The target is a PadR family transcriptional regulator.

Target sequence: MAIHDGDLELLLLTLLEGTERYGLDLAKELRGMTGGDVDLNAGTLYPALHRMEKRGWLTSDARPSPRGGHAMRYYRLSDEGGQALNAKRDAYRKWHTGLTERWGNR

Starting antibody Fv, with heavy (HC) and light (LC) chains each numbered sequentially: VH: QVQLVQSGAEVKKPGASVKVSCKASGYTFTRYYMHWVRQAPGQRPEWMGWIDPKSGETKYSQKFQDRVNLTRDTSASTVFMELINLRFEDTAIYYCIRNPHGAPWGQGTLVTVSS VL: EIVLTQSPLSLPVTLGQPASISCRSSQDLLDSDQSNALNWFQQRPGQSPRRLIYKADIRDSGVPDRFSGSGSGTDFTLRISRVEAEDIGVYYCMQDLKFPLTFGQGTRLEIK

Backbone model:
């Protein structure tokens, strides 16, 4: 299923609200949250995360791996990301209300 | 405004130990890892280790692992770095750094080892 | 551990002119997320270091847009498009691909 960048951004911001997650966990959570409809590979997920970081909505940092080797990178919302989430969530709720009212009147 | 305020400068003799504190304010202390880095005069910064303030878990650079101990007091929002068996080459400014991203670093604590 | 080598170590510049600083890594810094684990720090005289750039090309919040980072793999560049007096200090690259985190030697930027 193709997903627009704005919808993916809302999903990722939502998954990071009040928590932090590793990239692989984000892919897993997206799949679970959408019932399998959003099943992203690394080639789609990480560029979206990178763009959101450049926009200032996310931060990421390396943590030592318990096994050694490559650091594990986790993501969290910035303050600006929290504000973006609130704005996007409010817009989505307005859309949902408008659509469901018309569908209920059919 | 996020702040990391470190304890004051220390002068120590070789073989002694030092314990530097780093008090955090302006954010939820347990949500961010704390790193420690030192910088000898005219030298590049050198990573010493990190602590997860929530769990107390630590990881140390191999160079320091036998001599450094990181602890925290969550009720005081404070991390401590202890370095034992001090040598002349341990003379440096010691910094605490909130993870993620590099703002802010603490103001630094000069530790001078001299006889 | 990963060694970072900066050049030049001393960089005199004229105000308003561009400056470029190079960092070479002993190992490829490409991470599993297809980003480069290379960061740039600024240390003004008498101050703590401040991160300017992470993942090779992402500017930290509040960093002026005259600072930019580029490069991949083992070769990276920090560029200042127009040097200002407040840019005086020492610049370090740092890798966070593997622990221990390691820094370059530093490049001292001075005004001619």
């Amino acid at each position: 299923m193709a997903i627009h960048d704005g919808d993916l951004e809302l999903l990722l911001l939502t998954l990071l609200e009040g928590t932090e997650r590793y990239g692989l966990d984000l892919a897993k959570e997206l799949r679970g949250m959408t019932g399998g409809d959003v099943d992203l590979n690394a080639g789609t997920l990480y560029p979206a995360l990178h763009r959101m970081e450049k926009r200032g909505w996310l931060t990421s940092d390396a943590r030592p791996s318990p096994r050694g080797g490559h650091a594990m990178r986790y993501y969290r919302l910035s303050d600006e990301g929290g504000q973006a989430l609130n704005a996007k969530r409010d817009a989505y709720r307005k859309w949902h209300t408008g659509l469901t009212e018309r569908w209920g009147n059919r | 405004q996020v702040q990391l305020v470190q304890s004051g400068a220390e002068v120590k003799k070789p073989g002694a130990s030092v314990k530097v504190s780093c008090k955090a304010s302006g954010y939820t202390f347990t949500r961010y890892y704390m790193h420690w880095v030192r910088q000898a005069p005219g030298q590049r910064p050198e990573w010493m280790g990190w602590i997860d303030p929530k769990s107390g878990e630590t990881k140390y650079s191999q160079k320091f692992q036998d001599r450094v101990n990181l602890t925290r007091d969550t009720s005081a929002s404070t991390v401590f770095m202890e370095l034992i068996n001090l040598r002349f080459e341990d003379t440096a400014i010691y910094y605490c750094i909130r993870n993620p991203h590099g703002a802010p670093w603490g103001q630094g604590t000069l530790v001078t080892v001299s006889s | 551990e990963i060694v970072l080598t900066q050049s030049p170590l001393s960089l005199p510049v004229t105000l308003g002119q561009p400056a470029s600083i190079s960092c070479r890594s002993s190992q490829d810094l490409l991470d599993s997320d297809q980003s480069n684990a290379l960061n740039w720090f600024q240390q003004r005289p008498g101050q703590s270091p401040r991160r300017l750039i992470y993942k090779a090309d992402i500017r930290d919040s509040g960093v002026p847009d005259r600072f930019s980072g580029s490069g991949s793999g083992t070769d990276f560049t920090l560029r200042i498009s127009r040097v200002e007096a407040e840019d005086i200090g020492v610049y370090y690259c740092m890798q966070d691909l593997k622990f221990p985190l390691t820094f370059g030697q530093g490049t001292r930027l001075e005004i001619k």

Nothing here comes from experiment; every structure and outcome is a prediction.

## Trial 1

HC N to W at position 99, with LC F to M at position 99, is disfavored by the calculation relative to the starting design. The asparagine hydrogen-bonds to the backbone of target A62, and the phenylalanine covers target A62, R63, P64 and A71. The variant cannot be placed reliably, so its contacts are unknown.

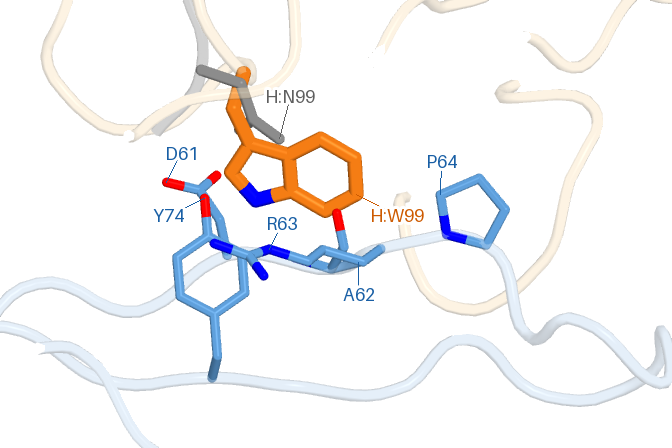
HC N (gray) to W (orange) at position 99, overlaid on the earlier pose, with target D61, A62, R63, P64 and Y74 in blue. Dashes in these pictures mark polar contacts in a single prediction; the text counts only contacts that most of the models share.

## Trial 2

Two LC swaps, K to L at position 55 and F to L at position 99, are disfavored. No dependable pose emerges, but leucine cannot reproduce the lysine's salt bridge to target E53 or its hydrogen bonds to target S60 and Y75.

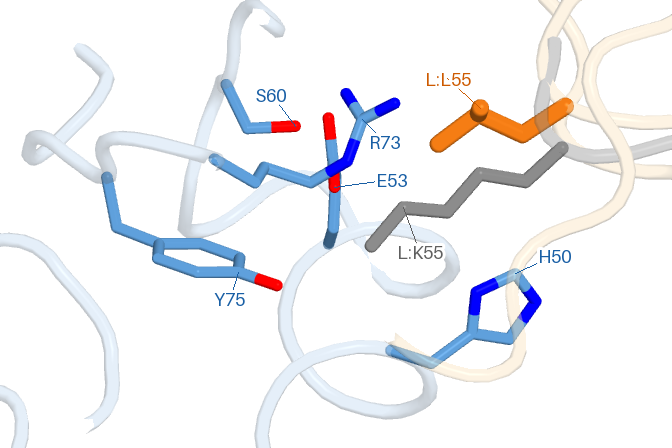
LC K to L at position 55, with target H50, E53, S60, R73 and Y75.

## Trial 3

HC R to L at position 31 accompanies LC L to V at position 97. The calculation disfavors the pair. The original residues make backbone hydrogen bonds with target R76 and A71, respectively. Such bonds could survive a swap, and with the new pose uncertain, the result goes unexplained.

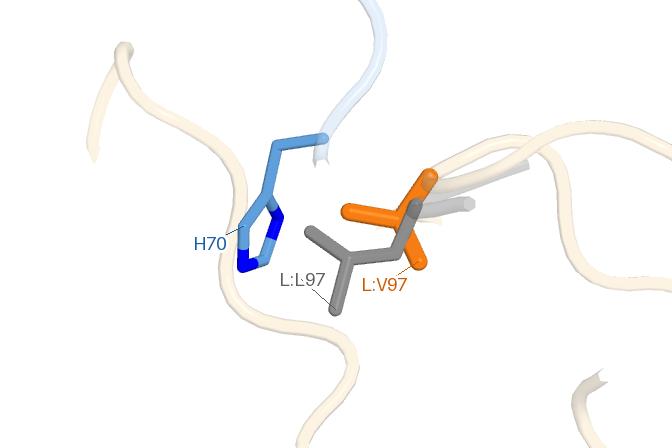
LC L to V at position 97, with target H70.

## Trial 4

Combining HC P to E at position 100 with LC K to F at position 98 is disfavored, leaving the starting design as the running best. The proline rests against target D61, so glutamate may bring charge repulsion, though there is no trustworthy pose to check.

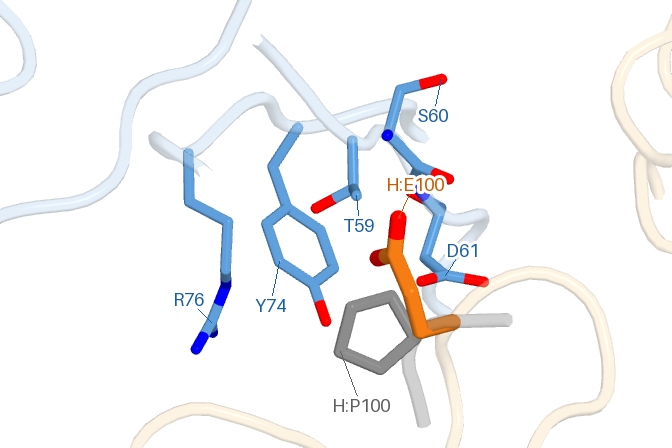
HC P to E at position 100, overlaid on the earlier pose near target T59, S60 and D61.

## Trial 5

HC H to P at position 101, with LC K to M at position 98, is strongly favored by the calculation and becomes the running best. The lysine lies against target H70; methionine reaches both G69 and H70, and LC Q34 gains contact with target Y46. A flexible, uncharged side chain may suit this target loop. Neither residue at HC 101 makes a steady contact here, though proline could stiffen its own loop. The two contributions cannot be separated.

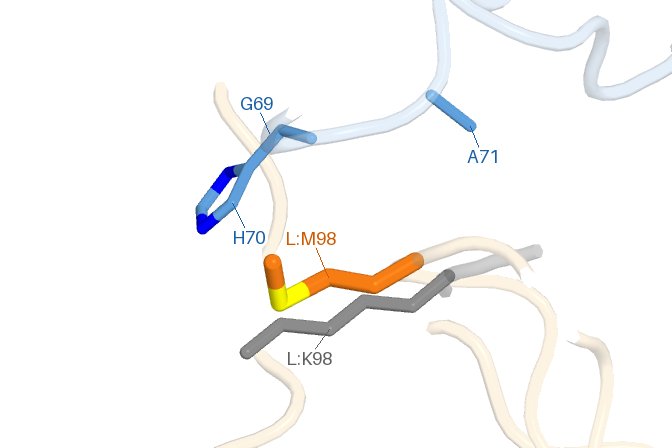
LC K to M at position 98, with target G69, H70 and A71.

## Trial 6

The swaps are HC Y to K at position 33 and LC S to A at position 35. The calculation favors them, and both carry forward. Alanine packs against target R73, which serine only grazes, perhaps because a methyl group suits the arginine's hydrocarbon stem. The tyrosine's contact with target R63 disappears, and lysine finds no steady partner. Meanwhile HC W50 leaves target P64 and, with HC E57 and K59, meets target P66.

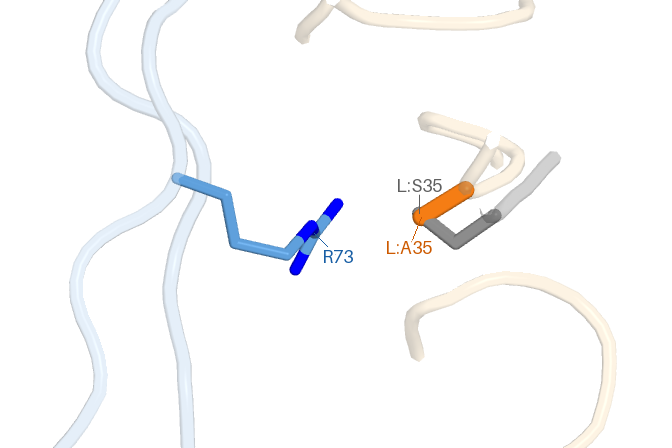
LC S to A at position 35, with target R73.

## Trial 7

HC P to V at position 100, with LC L to I at position 30, is neither favored nor disfavored, so the running best stands. Valine loosens the contact with target D61, while isoleucine, like leucine, only brushes target H70. Renewed packing between LC Q34 and target Y46 may offset the loss.

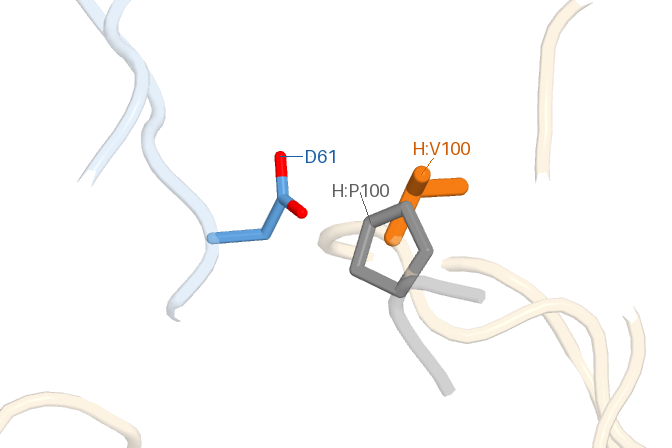
HC P to V at position 100, with target D61.

## Trial 8

In the LC, D to F at position 33 and L to I at position 97 are strongly disfavored. Phenylalanine spreads over target G23, L24, A42, L45 and Y46 but forfeits the aspartate's hydrogen bonds to target Y46 and Y75. Isoleucine loses the packing on target H70 and the backbone hydrogen bond to target A71. Added hydrophobic contact apparently does not repay these losses.

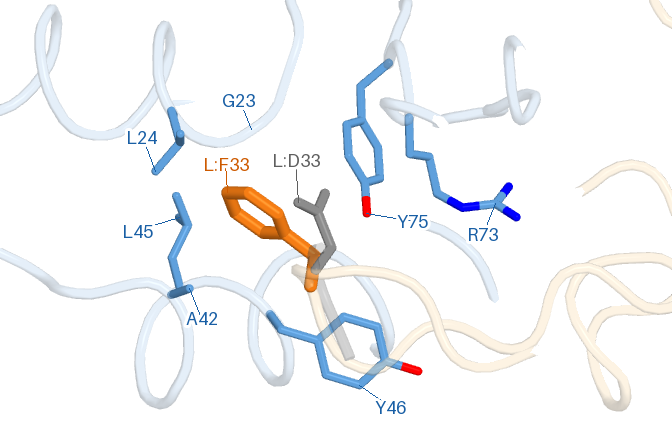
LC D to F at position 33, with target G23, L24, A42, L45, Y46, R73 and Y75.

## Trial 9

LC S to F at position 32 comes with LC K to R at position 55, and the calculation disfavors them. Phenylalanine settles against target Y46, which serine hardly reaches. Arginine keeps the salt bridge to target E53 and adds contact with target H50. These gains do not explain the outcome; the cost may lie in the HC, where contacts shift from target P66 to P64 and HC K33 approaches the likewise positive target R63.

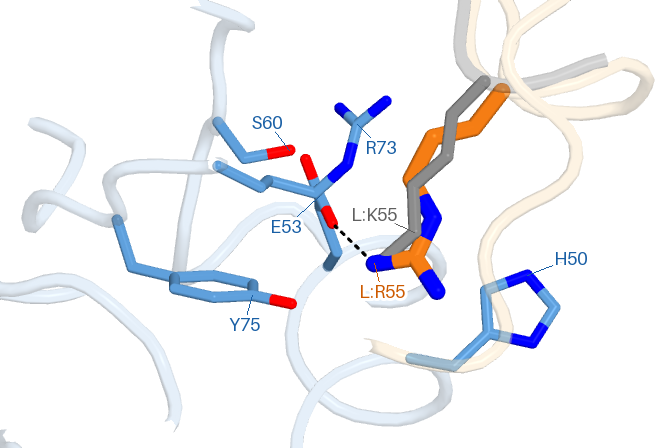
LC K to R at position 55, with target H50, E53 and R73.

## Trial 10

LC Y to F at framework position 54, plus LC D to P at position 96, is heavily disfavored. Without the hydroxyl, the ring loses its hydrogen bond to target E53 and lies against target T59. Proline weakens the aspartate's contact with target A62, and neighboring LC L97 releases target H70 and A71, suggesting a distorted binding loop.

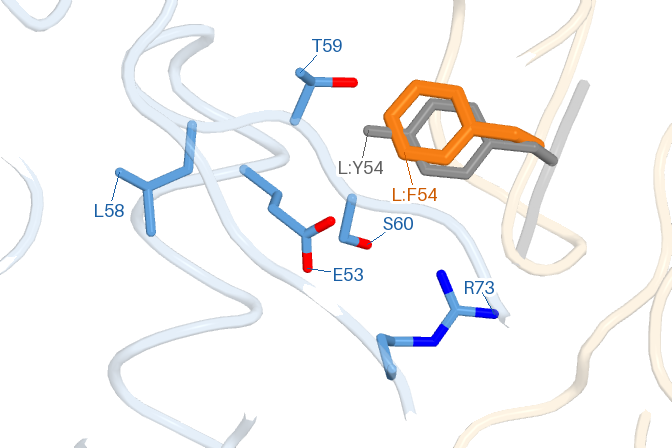
LC Y to F at position 54, with target E53, L58, T59 and S60.

## Trial 11

Two HC swaps, K to M at position 59 and P to T at position 100, are favored by the calculation and enter the running best. Methionine trades the lysine's hydrogen bond to the backbone of target P66 for packing on target P64. Where proline meets only target D61, threonine lies along T59, S60 and D61, and HC R31 and Y32 gain hydrogen bonds to target R76. Together the swaps may seat the HC better against the target's strands.

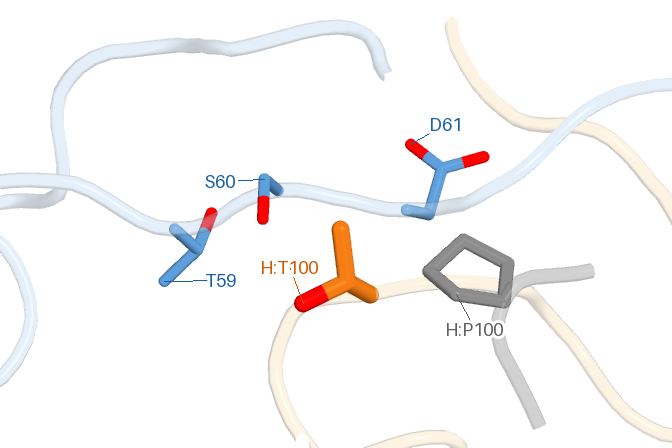
HC P to T at position 100, with target T59, S60 and D61.

## Trial 12

The LC takes D to R at position 31 and Y to D at position 54, which the calculation strongly disfavors. The old residues form a salt bridge to target R73 and a hydrogen bond to target E53, respectively. The new arrangement is unresolved, but each replacement would face its own charge, making repulsion plausible.

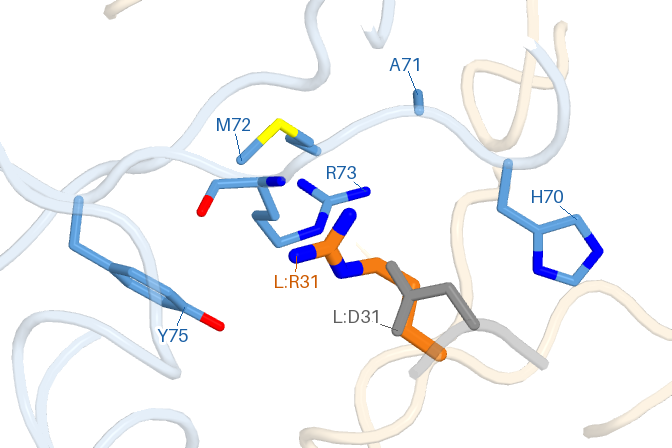
LC D to R at position 31, overlaid on the earlier pose near target H70, A71 and R73.

## Trial 13

HC R to D at position 31, paired with LC S to L at position 32, is disfavored by a wide margin. The arginine sits near positive target R76, so aspartate looks complementary, and the serine only skims target Y46. Those contacts offer no clear cause, and the variant has no credible pose.

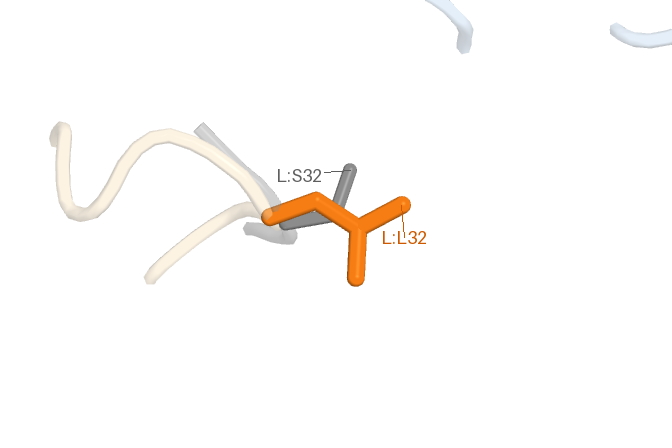
LC S to L at position 32, overlaid on the earlier pose, with no target residue near enough to draw.

## Trial 14

HC R to W at position 31 and LC F to M at position 99 are strongly disfavored. Tryptophan loses the backbone hydrogen bond to target R76. Methionine retains target P64 but gives up A62, R63 and A71, suggesting that a broad ring fills this site better than an aliphatic chain.

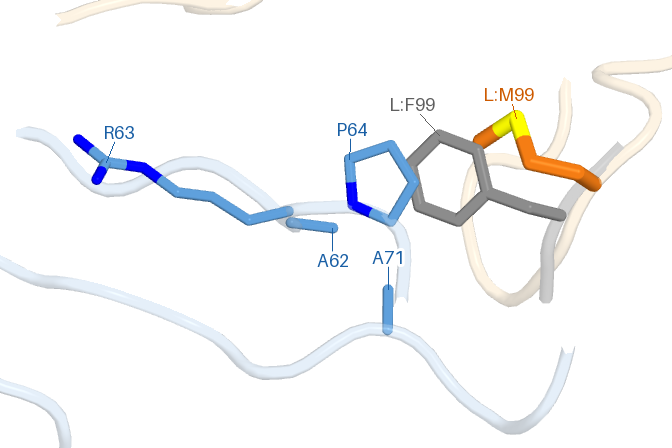
LC F to M at position 99, with target A62, R63, P64 and A71.

## Trial 15

LC L to V at position 30 joins LC D to S at position 57. The calculation sharply disfavors them. The leucine scarcely meets the target, whereas the aspartate hydrogen-bonds to target H50 and forms a salt bridge with target K54. Losing that charge is a possible cause, although the variant's placement is uncertain.

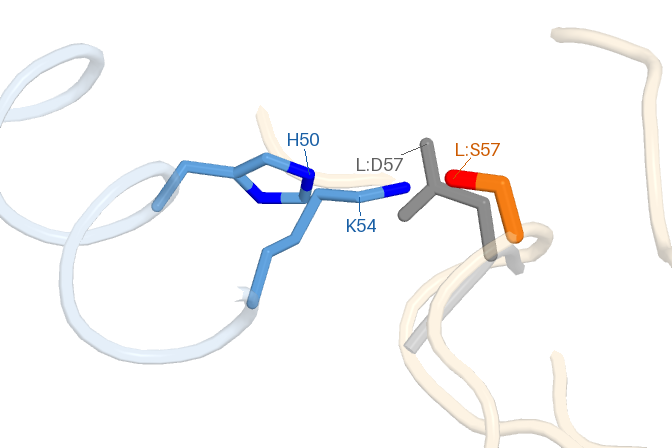
LC D to S at position 57, overlaid on the earlier pose near target H50 and K54.

## Trial 16

LC A to N at position 35, with LC M to Q at position 98, is strongly disfavored. Polar amides replace the nonpolar groups resting on target R73 and on target G69 and H70. They may be costlier to bury, but no reliable pose confirms this.

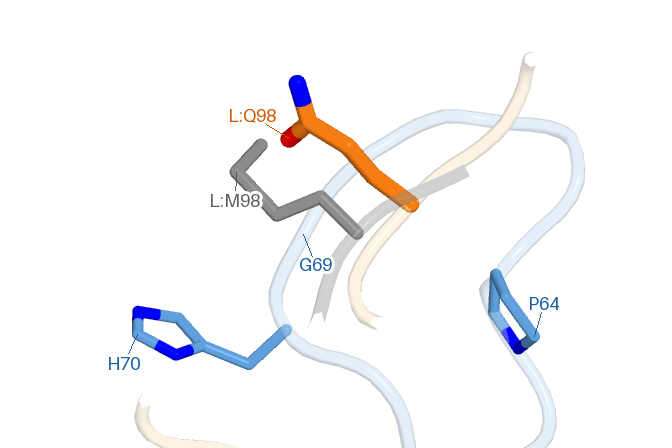
LC M to Q at position 98, with target P64, G69 and H70.

## What the predictions favor

The overall best is the design from trial 11, strongly favored over the start. It carries HC K33, M59, T100 and P101, and LC A35 and M98.

Final sequence: VH: QVQLVQSGAEVKKPGASVKVSCKASGYTFTRYKMHWVRQAPGQRPEWMGWIDPKSGETMYSQKFQDRVNLTRDTSASTVFMELINLRFEDTAIYYCIRNTPGAPWGQGTLVTVSS VL: EIVLTQSPLSLPVTLGQPASISCRSSQDLLDSDQANALNWFQQRPGQSPRRLIYKADIRDSGVPDRFSGSGSGTDFTLRISRVEAEDIGVYYCMQDLMFPLTFGQGTRLEIK

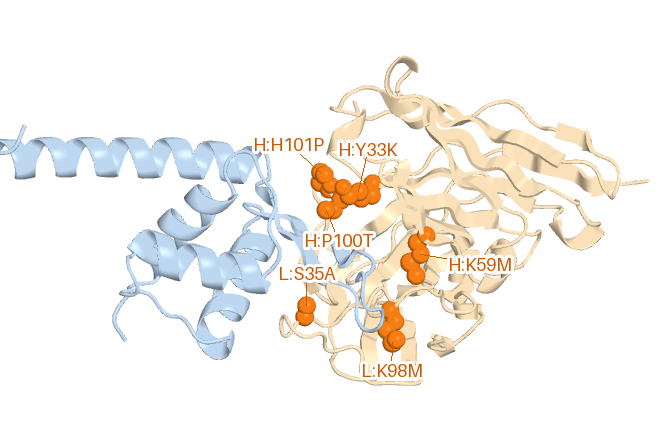
The final complex, with the target pale blue, the binder pale orange and side chains changed from the start as orange spheres.

The predictions favor an LC that answers the target's polar groups: acidic LC D31 and D96 for target R73, acidic LC D57 for target K54, basic LC K55 and the LC Y54 hydroxyl for target E53, and hydrogen-bonding LC D33 for target Y75.

Around these, they favor nonpolar packing: small LC A35 against target R73, LC L97 and M98 at target H70, and aromatic LC F99 with HC W50 and M59 at target P64. Along the target's strands, they favor compact polar HC N99 and T100 at target D61, HC P101 at target T59, and hydrogen bonds from HC R31 and Y32 to target R76.

Since swaps always come in pairs, each single-position preference is an inference. The predictions argue against removing or reversing the LC's paired charges, exchanging its hydrogen bonds for hydrophobic bulk, and replacing HC R31, LC L97 or LC F99 with the residues tried.